The target is 3-hydroxyacyl-[acyl-carrier-protein] dehydratase FabZ from Pseudomonas aeruginosa.

Target sequence: MMDINEIREYLPHRYPFLLVDRVVELDIEGKRIRAYKNVSINEPFFNGHFPEHPIMPGVLIIEAMAQAAGILGFKMLDVKPADGTLYYFVGSDKLRFRQPVLPGDQLQLHAKFISVKRSIWKFDCHATVDDKPVCSAEIICAERKL

Starting minibinder sequence: GSLLGNIRAVYEMYQRMKREWMARAEREGYSYAEQLRILDRMEDELRRKDKLTAEEQILLIVIMDLKFLVGMMYEEERRRNQ

Co-folded model of the target and the binder:
């Protein structure tokens, strides 16, 4: 659906904090998105996390879900950052981690729009690996106009 | 105030909290079982609060990542001792 070149038009993030490789489903009418990140052993965030067992940091799993949600938000508004709109992560609620994400995993990122009030967007998000739950949360993003 | 700025600061705080726990566990000589019990208690305490500060939200994530690591180390230790 969207390759990395198109994703970079919607997300200003760059290495090492761009955490969405591909969008595979985007349903603007249904207000949901599915994207993924391939997690490789060479990711910089495995440095020191942890020498005995490489585990993707949970804060970055949350950030990846927020980035997928941000793409959905841009698509629902039919705007891009070049038009002077940004989304940024404000917080989360109902956060649960069920399994670690390891080198070799393909991290599936799911976001569904819940509501927007006064430029504060809420999304119902979860992530899976091999169809097993990894993380779930309500992700809260702020829409900002420049 | 962009997503880039926020995630970098959040990640730096996450890394600091992780290092602080690991240093504490080494200094105190906690076994893996003791670490899991302490981390469980810390998680339960945070989850009882109605609202978490930004720092508390990051700490909760750190605790959960540490429980994964320490759990795997504990299981490896048990297998070696059987």
């Amino acid at each position: 659906m969207m390759d990395i070149n198109e994703i970079r038009e919607y997300l200003p993030h760059r290495y090492p904090f761009l955490l969405v490789d591909r969008v595979v489903e985007l349903d603007i009418e249904g207000k949901r998105i599915r994207a993924y990140k391939n997690v490789s052993i060479n990711e910089p965030f495995f440095n020191g996390h942890f020498p005995e067992h490489p585990i993707m940091p949970g804060v970055l799993i949350i950030e990846a879900m927020a980035q997928a949600a941000g793409i959905l938000g841009f698509k629902m508004l039919d705007v891009k950052p070049a038009d002077g709109t940004l989304y940024y992560f404000v917080g989360s609620d109902k956060l649960r981690f069920r399994q670690p994400v390891l080198p070799g995993d393909q991290l599936q990122l799911h976001a569904k729009f819940i509501s927007v009030k006064r430029s504060i967007w809420k999304f119902d998000c979860h992530a899976t690996v091999d169809d097993k739950p990894v993380c779930s949360a309500e992700i809260i993003c702020a829409e900002r106009k420049l | 105030g962009s997503l880039l700025g926020n995630i970098r600061a959040v990640y730096e705080m996450y890394q600091r909290m992780k290092r602080e726990w690991m240093a504490r566990a080494e200094r105190e000589g906690y076994s893996y079982a003791e670490q899991l019990r302490i981390l469980d208690r810390m998680e339960d305490e945070l989850r009882r609060k109605d609202k978490l500060t930004a720092e508390e939200q990051i700490l909760l994530i750190v605790i959960m990542d540490l429980k994964f690591l320490v759990g795997m180390m504990y299981e490896e230790e048990r297998r070696r001792n059987q």

All structures and binding effects described here are computed predictions, and none is an experimental measurement.

The first mutant is Y11L, in the binder's first helix, where the tyrosine lies against target residues F17, P57, V59 and L60. The mutation is predicted to be tolerated, with no real gain, so the starting design remains the parent sequence. Leucine keeps target F17 and L60 but lets go of P57 and V59, suggesting that a smaller hydrophobic side chain is enough for this patch.

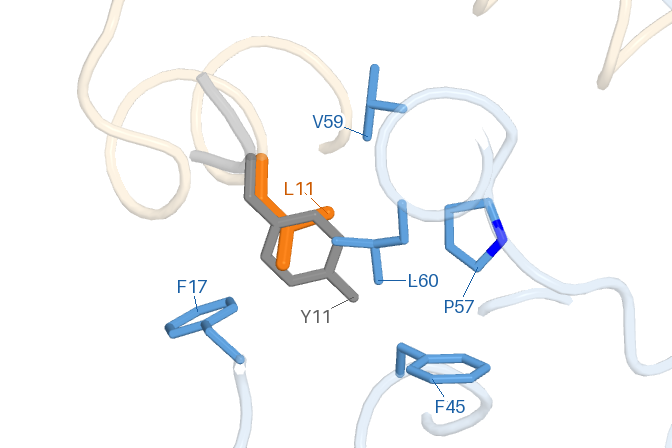
Y11L beside target F17, P57, V59 and L60, with the old side chain in gray, the new one in orange and target residues in blue. Throughout, dashed lines are the polar contacts of just the one model drawn; a bond that most other predictions lack is treated as absent in the text.

In G1A/I7K/L66F/M72H, the original G1 grazes target Y88, I7 meets target F17, L60 and E63, L66 touches target F50, and M72 touches target H53 and I55. The combination is predicted to be damaging. K7 forms a salt bridge with target E63, but the binder shifts, and its positions 7, 8 and 11 all leave target F17. A charge pair may be poor compensation for that hydrophobic packing.

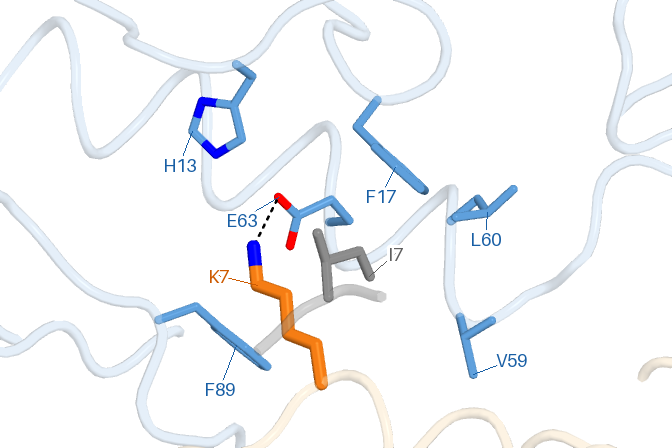
I7K with target F17, L60, E63 and their neighbors.

I7P changes only that isoleucine, which sits against target F17, L60 and E63 near the start of helix 1. It is predicted to be advantageous and becomes the parent sequence. Proline keeps target F17 and E63, while the preceding loop finds new partners: L4 packs against target F89 and V90, and G5 makes a backbone-to-backbone hydrogen bond with target F89. Proline restricts the backbone and often suits a helix's first turn, so it may help position the loop along the target strand.

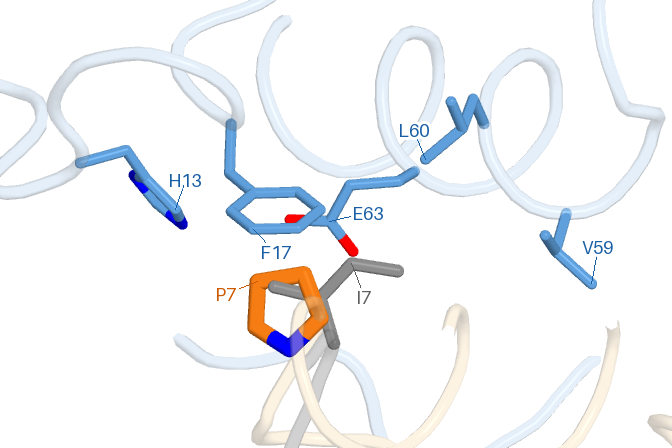
I7P with target H13, F17, V59, L60 and E63.

L4Y/R47E/E76L alters the loop leucine on target F89 and V90, a helix 2 arginine that bonds to the target L95 backbone beside target R96, and a helix 3 glutamate that bonds to target H53. This mutant is predicted to be severely damaging. Y4 reaches target I62 and E47 pairs with target R96, but L76 hardly meets the histidine, and G5 and Q57 lose their hydrogen bonds to the target strand. Those losses may outweigh the better charge match.

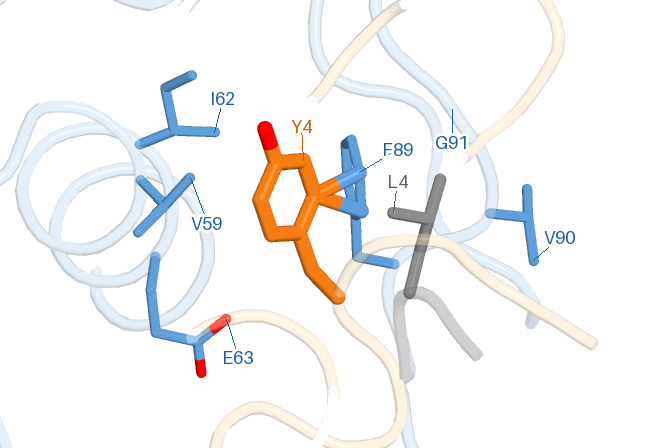
L4Y among target I62, F89, V90 and G91.

Q57H/M64F/L69F lies entirely in helix 3. Q57 hydrogen-bonds to the target S92 backbone, M64 rests on target L95 and F97, and L69 on target F50 and H53. The set is predicted to be tolerated and is not carried forward. H57 only brushes target S92 and F64 keeps just target F97, while F69 adds target E52, so gains and losses may roughly cancel.

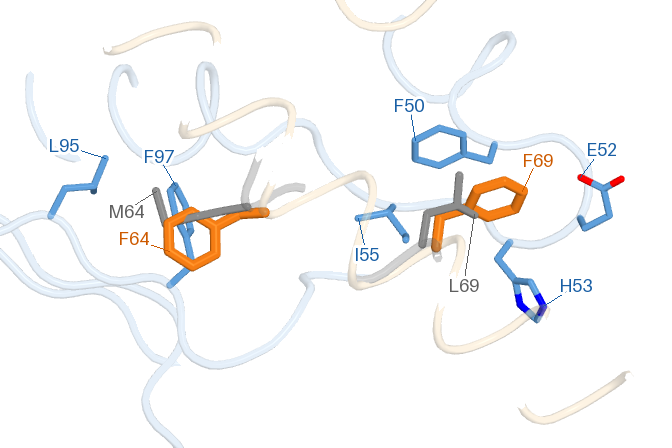
L69F and M64F with target F50, E52, H53, L95 and F97.

In V10F/I61M/F68Q, V10 starts against target V59, I61 against target G58, V59, L95 and F97, and F68 along the target stretch from F97 to P100. The result is predicted to be highly damaging. F10 keeps its partner, but M61 moves toward target I62 and F89, and Q68 retains only target P100. Both leave target F97, a plausible cost, though their effects cannot be separated.

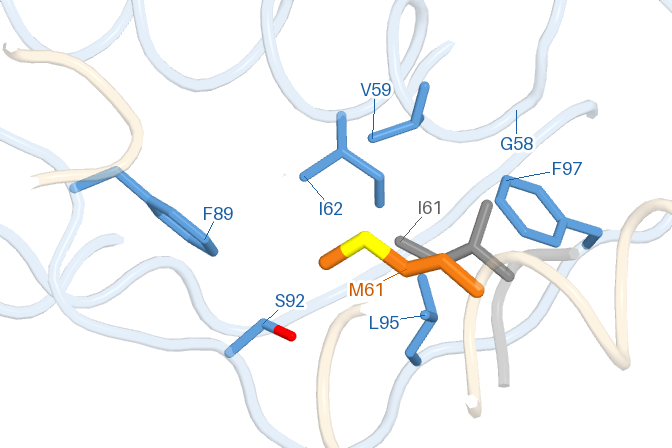
I61M with target G58, V59, I62, F89, L95 and F97.

Y11F/I58L/D65R/L69Y replaces Y11, now on target F17, F45, P57 and L60, and I58, which skims target V59. It also changes D65, hydrogen-bonded to the target G58 backbone, and L69, on target F50 and H53. It is predicted to be strongly damaging. F11 and L58 keep their contacts and Y69 adds target I55, while R65 bonds to the target M56 backbone instead. Suspicion falls on the long, positive arginine, which cannot accept a backbone hydrogen bond as aspartate can.

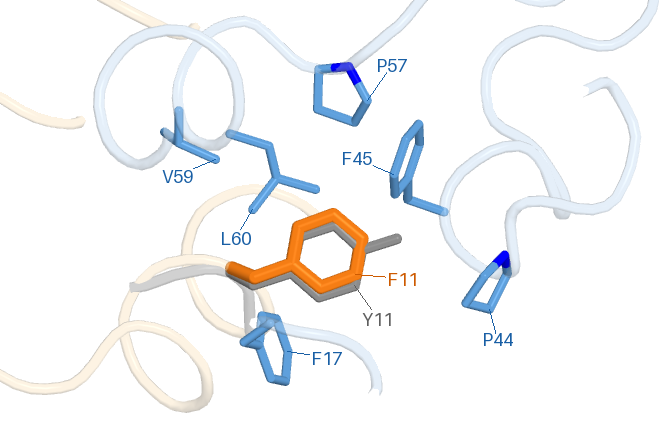
Y11F beside target F17, F45, P57 and L60.

R47E/M64L/D65M changes the residues that bond to the backbones of target L95 and G58, along with M64 on target L95 and F97. These mutations are predicted to be tolerated, leaving the parent sequence unchanged. E47 makes no lasting contact, L64 keeps both partners, and M65 lies against target G58 and F97. Flexible hydrophobic packing can apparently stand in for the aspartate's hydrogen bond.

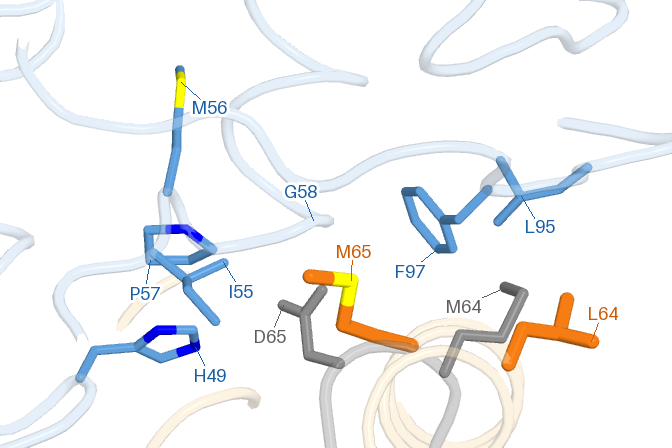
D65M and M64L with target P57, G58, L95 and F97.

In P7F/R8F/K18Y/E76L, P7 and R8 both begin on target F17, with P7 also touching target E63. K18 meets target H49, F50 and the G48 backbone, and E76 bonds to target H53. The mutant is predicted to be damaging. The aromatic rings keep much the same partners, but positions 18 and 76 lose their hydrogen bonds, and L4 and G5 lose their hold on target F89. This fits the idea that proline organizes the loop.

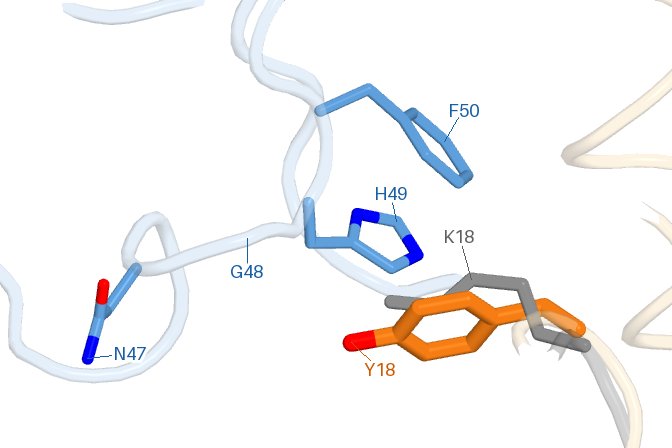
K18Y next to target N47, G48, H49 and F50.

Y11M/Q15Y/I61F/D65L changes Y11 on the target F17 patch, Q15 at the fringe of target H49, I61 between target V59 and F97, and D65 at target G58. It is predicted to be severely damaging. The binder cannot be placed reliably, so there are no new contacts to interpret. Crowding by a rigid ring at position 61 is one untested explanation.

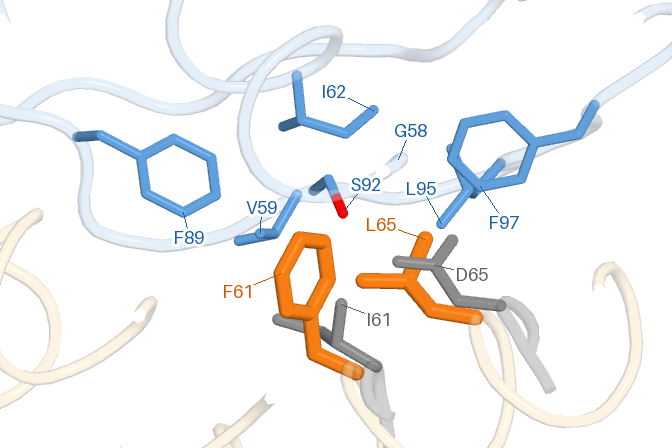
I61F and D65L near target G58, V59, L95 and F97, with the old binder overlaid on the new pose.

G1S changes the binder's N-terminal residue, which only grazes target Y88 and R144. It is predicted to be neutral and is not kept. Serine makes glancing contact with target V90, and L66 leaves target F50. The tip of the chain probably contributes little.

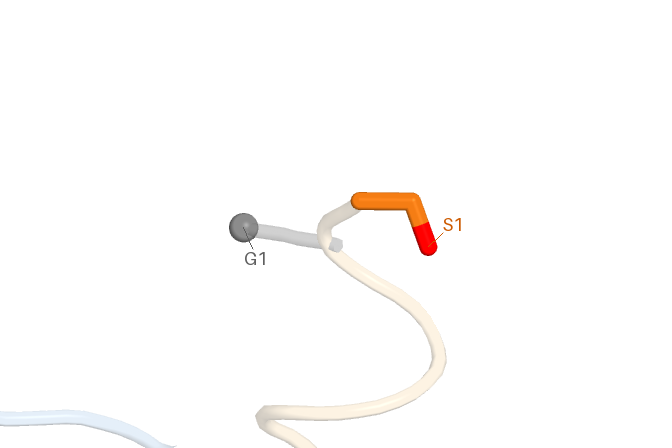
G1S with the old binder overlaid on the new pose and no target residue close enough to draw.

In S2N/E55R/E76D, S2 lightly touches target F89 and V90, E55 has no stable partner, and E76 bonds to target H53 near the negative target E52. The trio is predicted to be slightly advantageous and becomes the parent sequence. N2 packs against target Y88 and bonds to the target F89 backbone, while R55 stays out of contact. The shorter D76 keeps the histidine bond without the close like charge. Better loop anchoring or reduced repulsion could each explain the gain.

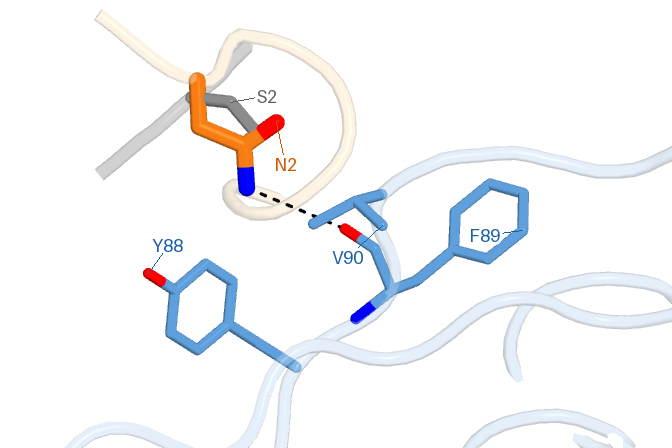
S2N alongside target Y88, F89 and V90.

M22F replaces a helix 1 methionine that just reaches target F50. The swap is predicted to be tolerated, and the parent sequence stands. The new ring does pack against target F50, and binder E43 pairs with target R96, but these added contacts bring no clear predicted benefit.

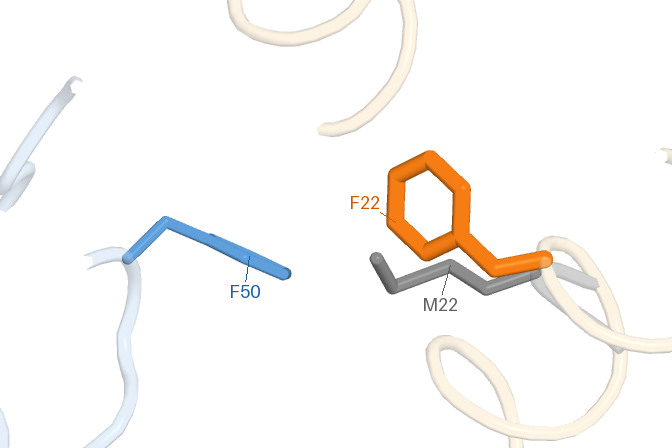
M22F beside target F50.

L4W/Q57T/I61Y/M73Q changes L4 on target F89 and V90, Q57 at target S92, I61 on target G58, V59, L95 and F97, and M73 at the edge of target E52 and H53. It is predicted to be highly damaging. W4 and Y61 make hydrogen bonds to target V90 and S92 respectively, but G5 and T57 lack the earlier strand bonds, and Y61 leaves target G58. The larger rings may disturb the fit around them.

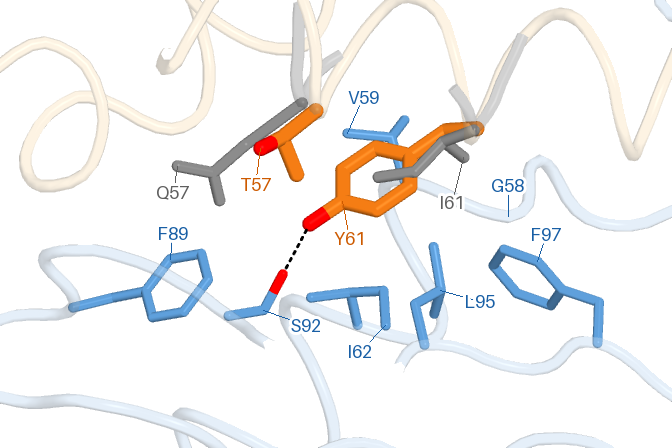
I61Y and Q57T with target V59, I62, S92, L95 and F97.

In Y14I/Q57H/I61W/D65Q, Y14 normally bonds to target H49 and rests on target P57 and V59. The other three hold helix 3 against target S92, F97 and G58. The combination is predicted to be strongly damaging, and no trustworthy bound arrangement emerges. Contacts cannot explain this result, although tryptophan may be too large for position 61.

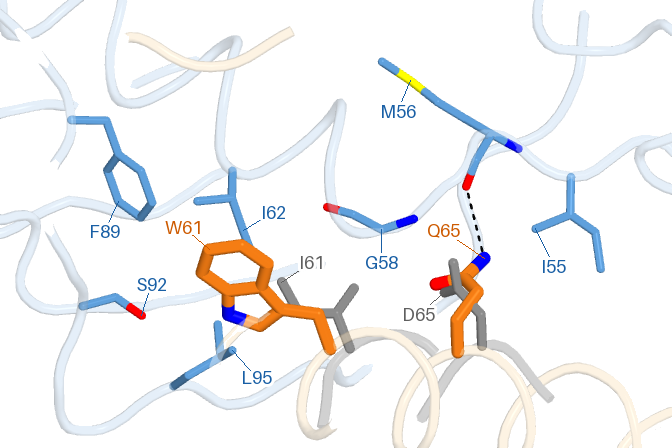
I61W and D65Q near target M56, G58, I62, S92 and L95.

Y11L returns on the current parent sequence, where the tyrosine touches target F17, F45, P57 and L60. Again it is predicted to be tolerated and is not adopted. Leucine keeps all of these but target F45, so neither the ring nor its hydroxyl appears essential.

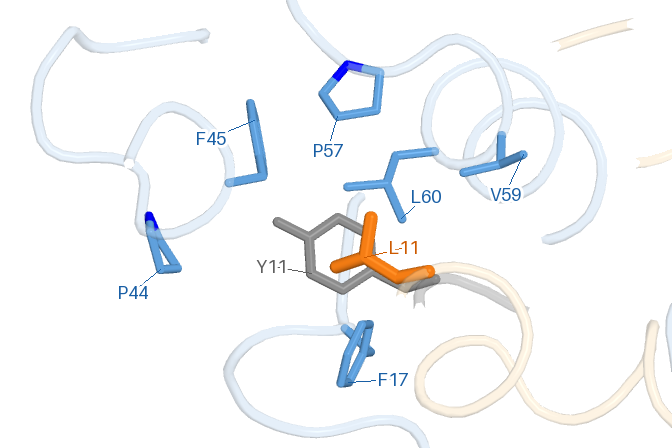
Y11L with target F17, F45, P57 and L60.

L4V/G5F/I61Y/D65Q alters the loop residues on target F89 and V90, together with the helix 3 pair that meets target G58. This mutant is predicted to be severely damaging. F5 and Q65 preserve their backbone-directed hydrogen bonds, but Y61 trades target G58 and F97 for I62 and S92, and Y14 separates from target H49. As with methionine, a replacement at 61 seems to sit differently from isoleucine, though the other mutations may contribute.

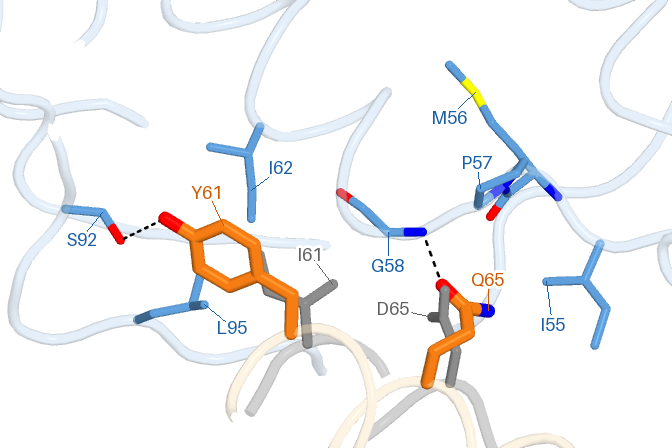
I61Y and D65Q with target P57, G58, I62, S92 and L95.

M13L/M22F/D50P combines the methionine at the edge of target F50 with M13 in helix 1 and D50 in a loop, neither of which holds the target. The set is predicted to be neutral and is not retained. F22 again lies against target F50, while L13 and P50 remain away from the interface, consistent with the lack of change.

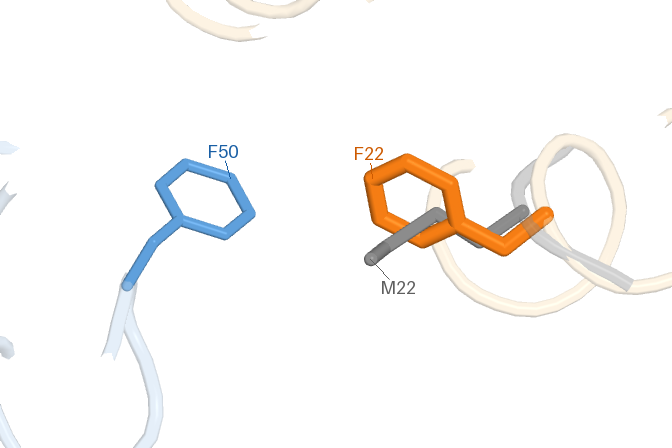
M22F and target F50.

In Y11L/K18M/D50P/M73A, Y11 begins on the target F17 patch, K18 on target H49 and F50, D50 without a partner, and M73 barely at target E52 and H53. The mutant is predicted to be slightly advantageous and is kept. L11 holds target F17, P57 and L60, M18 holds target F50, and L69 gains target I55. Since Y11L and D50P were neutral in other settings, K18M or M73A may be responsible, perhaps because methionine suits the target's phenylalanine, but neither was tried alone.

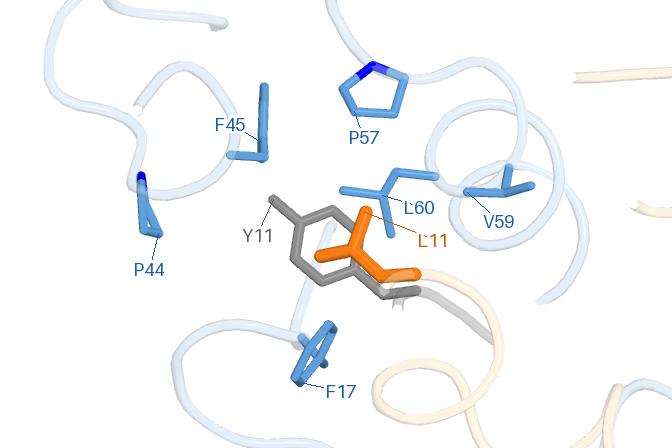
Y11L among target F17, P44, F45, P57, V59 and L60.

The best design overall carries S2N/I7P/Y11L/K18M/D50P/E55R/M73A/E76D. It has a confidently modelled interface and is predicted to be far better than the starting design.

Its sequence is: GNLLGNPRAVLEMYQRMMREWMARAEREGYSYAEQLRILDRMEDELRRKPKLTAREQILLIVIMDLKFLVGMAYEDERRRNQ

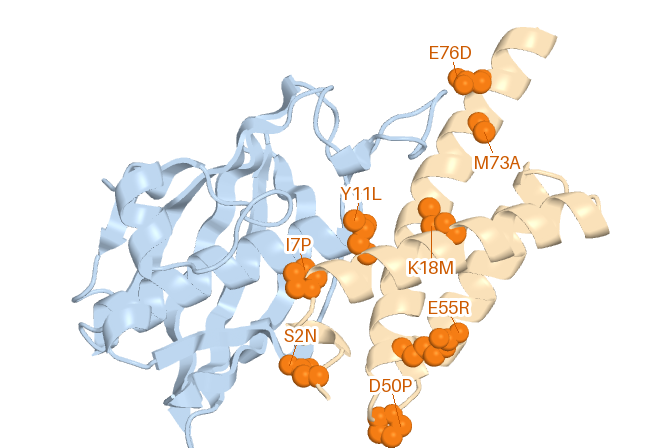
The whole complex, with the target in pale blue, the binder in pale orange and side chains that differ from the start as orange spheres.

The predictions favor a binder whose N-terminal loop lies along target Y88 to V90. Proline at binder position 7 is the only mutation predicted to help on its own, and it accompanies packing by L4 and a backbone hydrogen bond from G5, with N2 adding another anchor. Helix 1 then needs a hydrophobic side chain at 11, either leucine or tyrosine, for target F17 and L60. The best design also keeps Y14 at target H49 and places methionines 18 and 22 on target F50.

In helix 3, the favored arrangement is a compact, branched isoleucine at 61, methionine or leucine at 64, and phenylalanine at 68, all gathered around target F97. Position 65 suits aspartate bonded to the target G58 backbone, with methionine tolerated in one combination. At 76, a short acidic side chain reaches target H53 while staying clear of target E52.

The predictions argue against replacing L4 or I61, especially with large rings, and against lysine or phenylalanine at 7, arginine at 65, glutamine at 68 and leucine at 76. These warnings all come from combined mutations, so individual blame is uncertain. Across the series, a new salt bridge or aromatic contact is not predicted to pay off when it disturbs the loop's hold on the target strand or the packing around target F17, G58 and F97.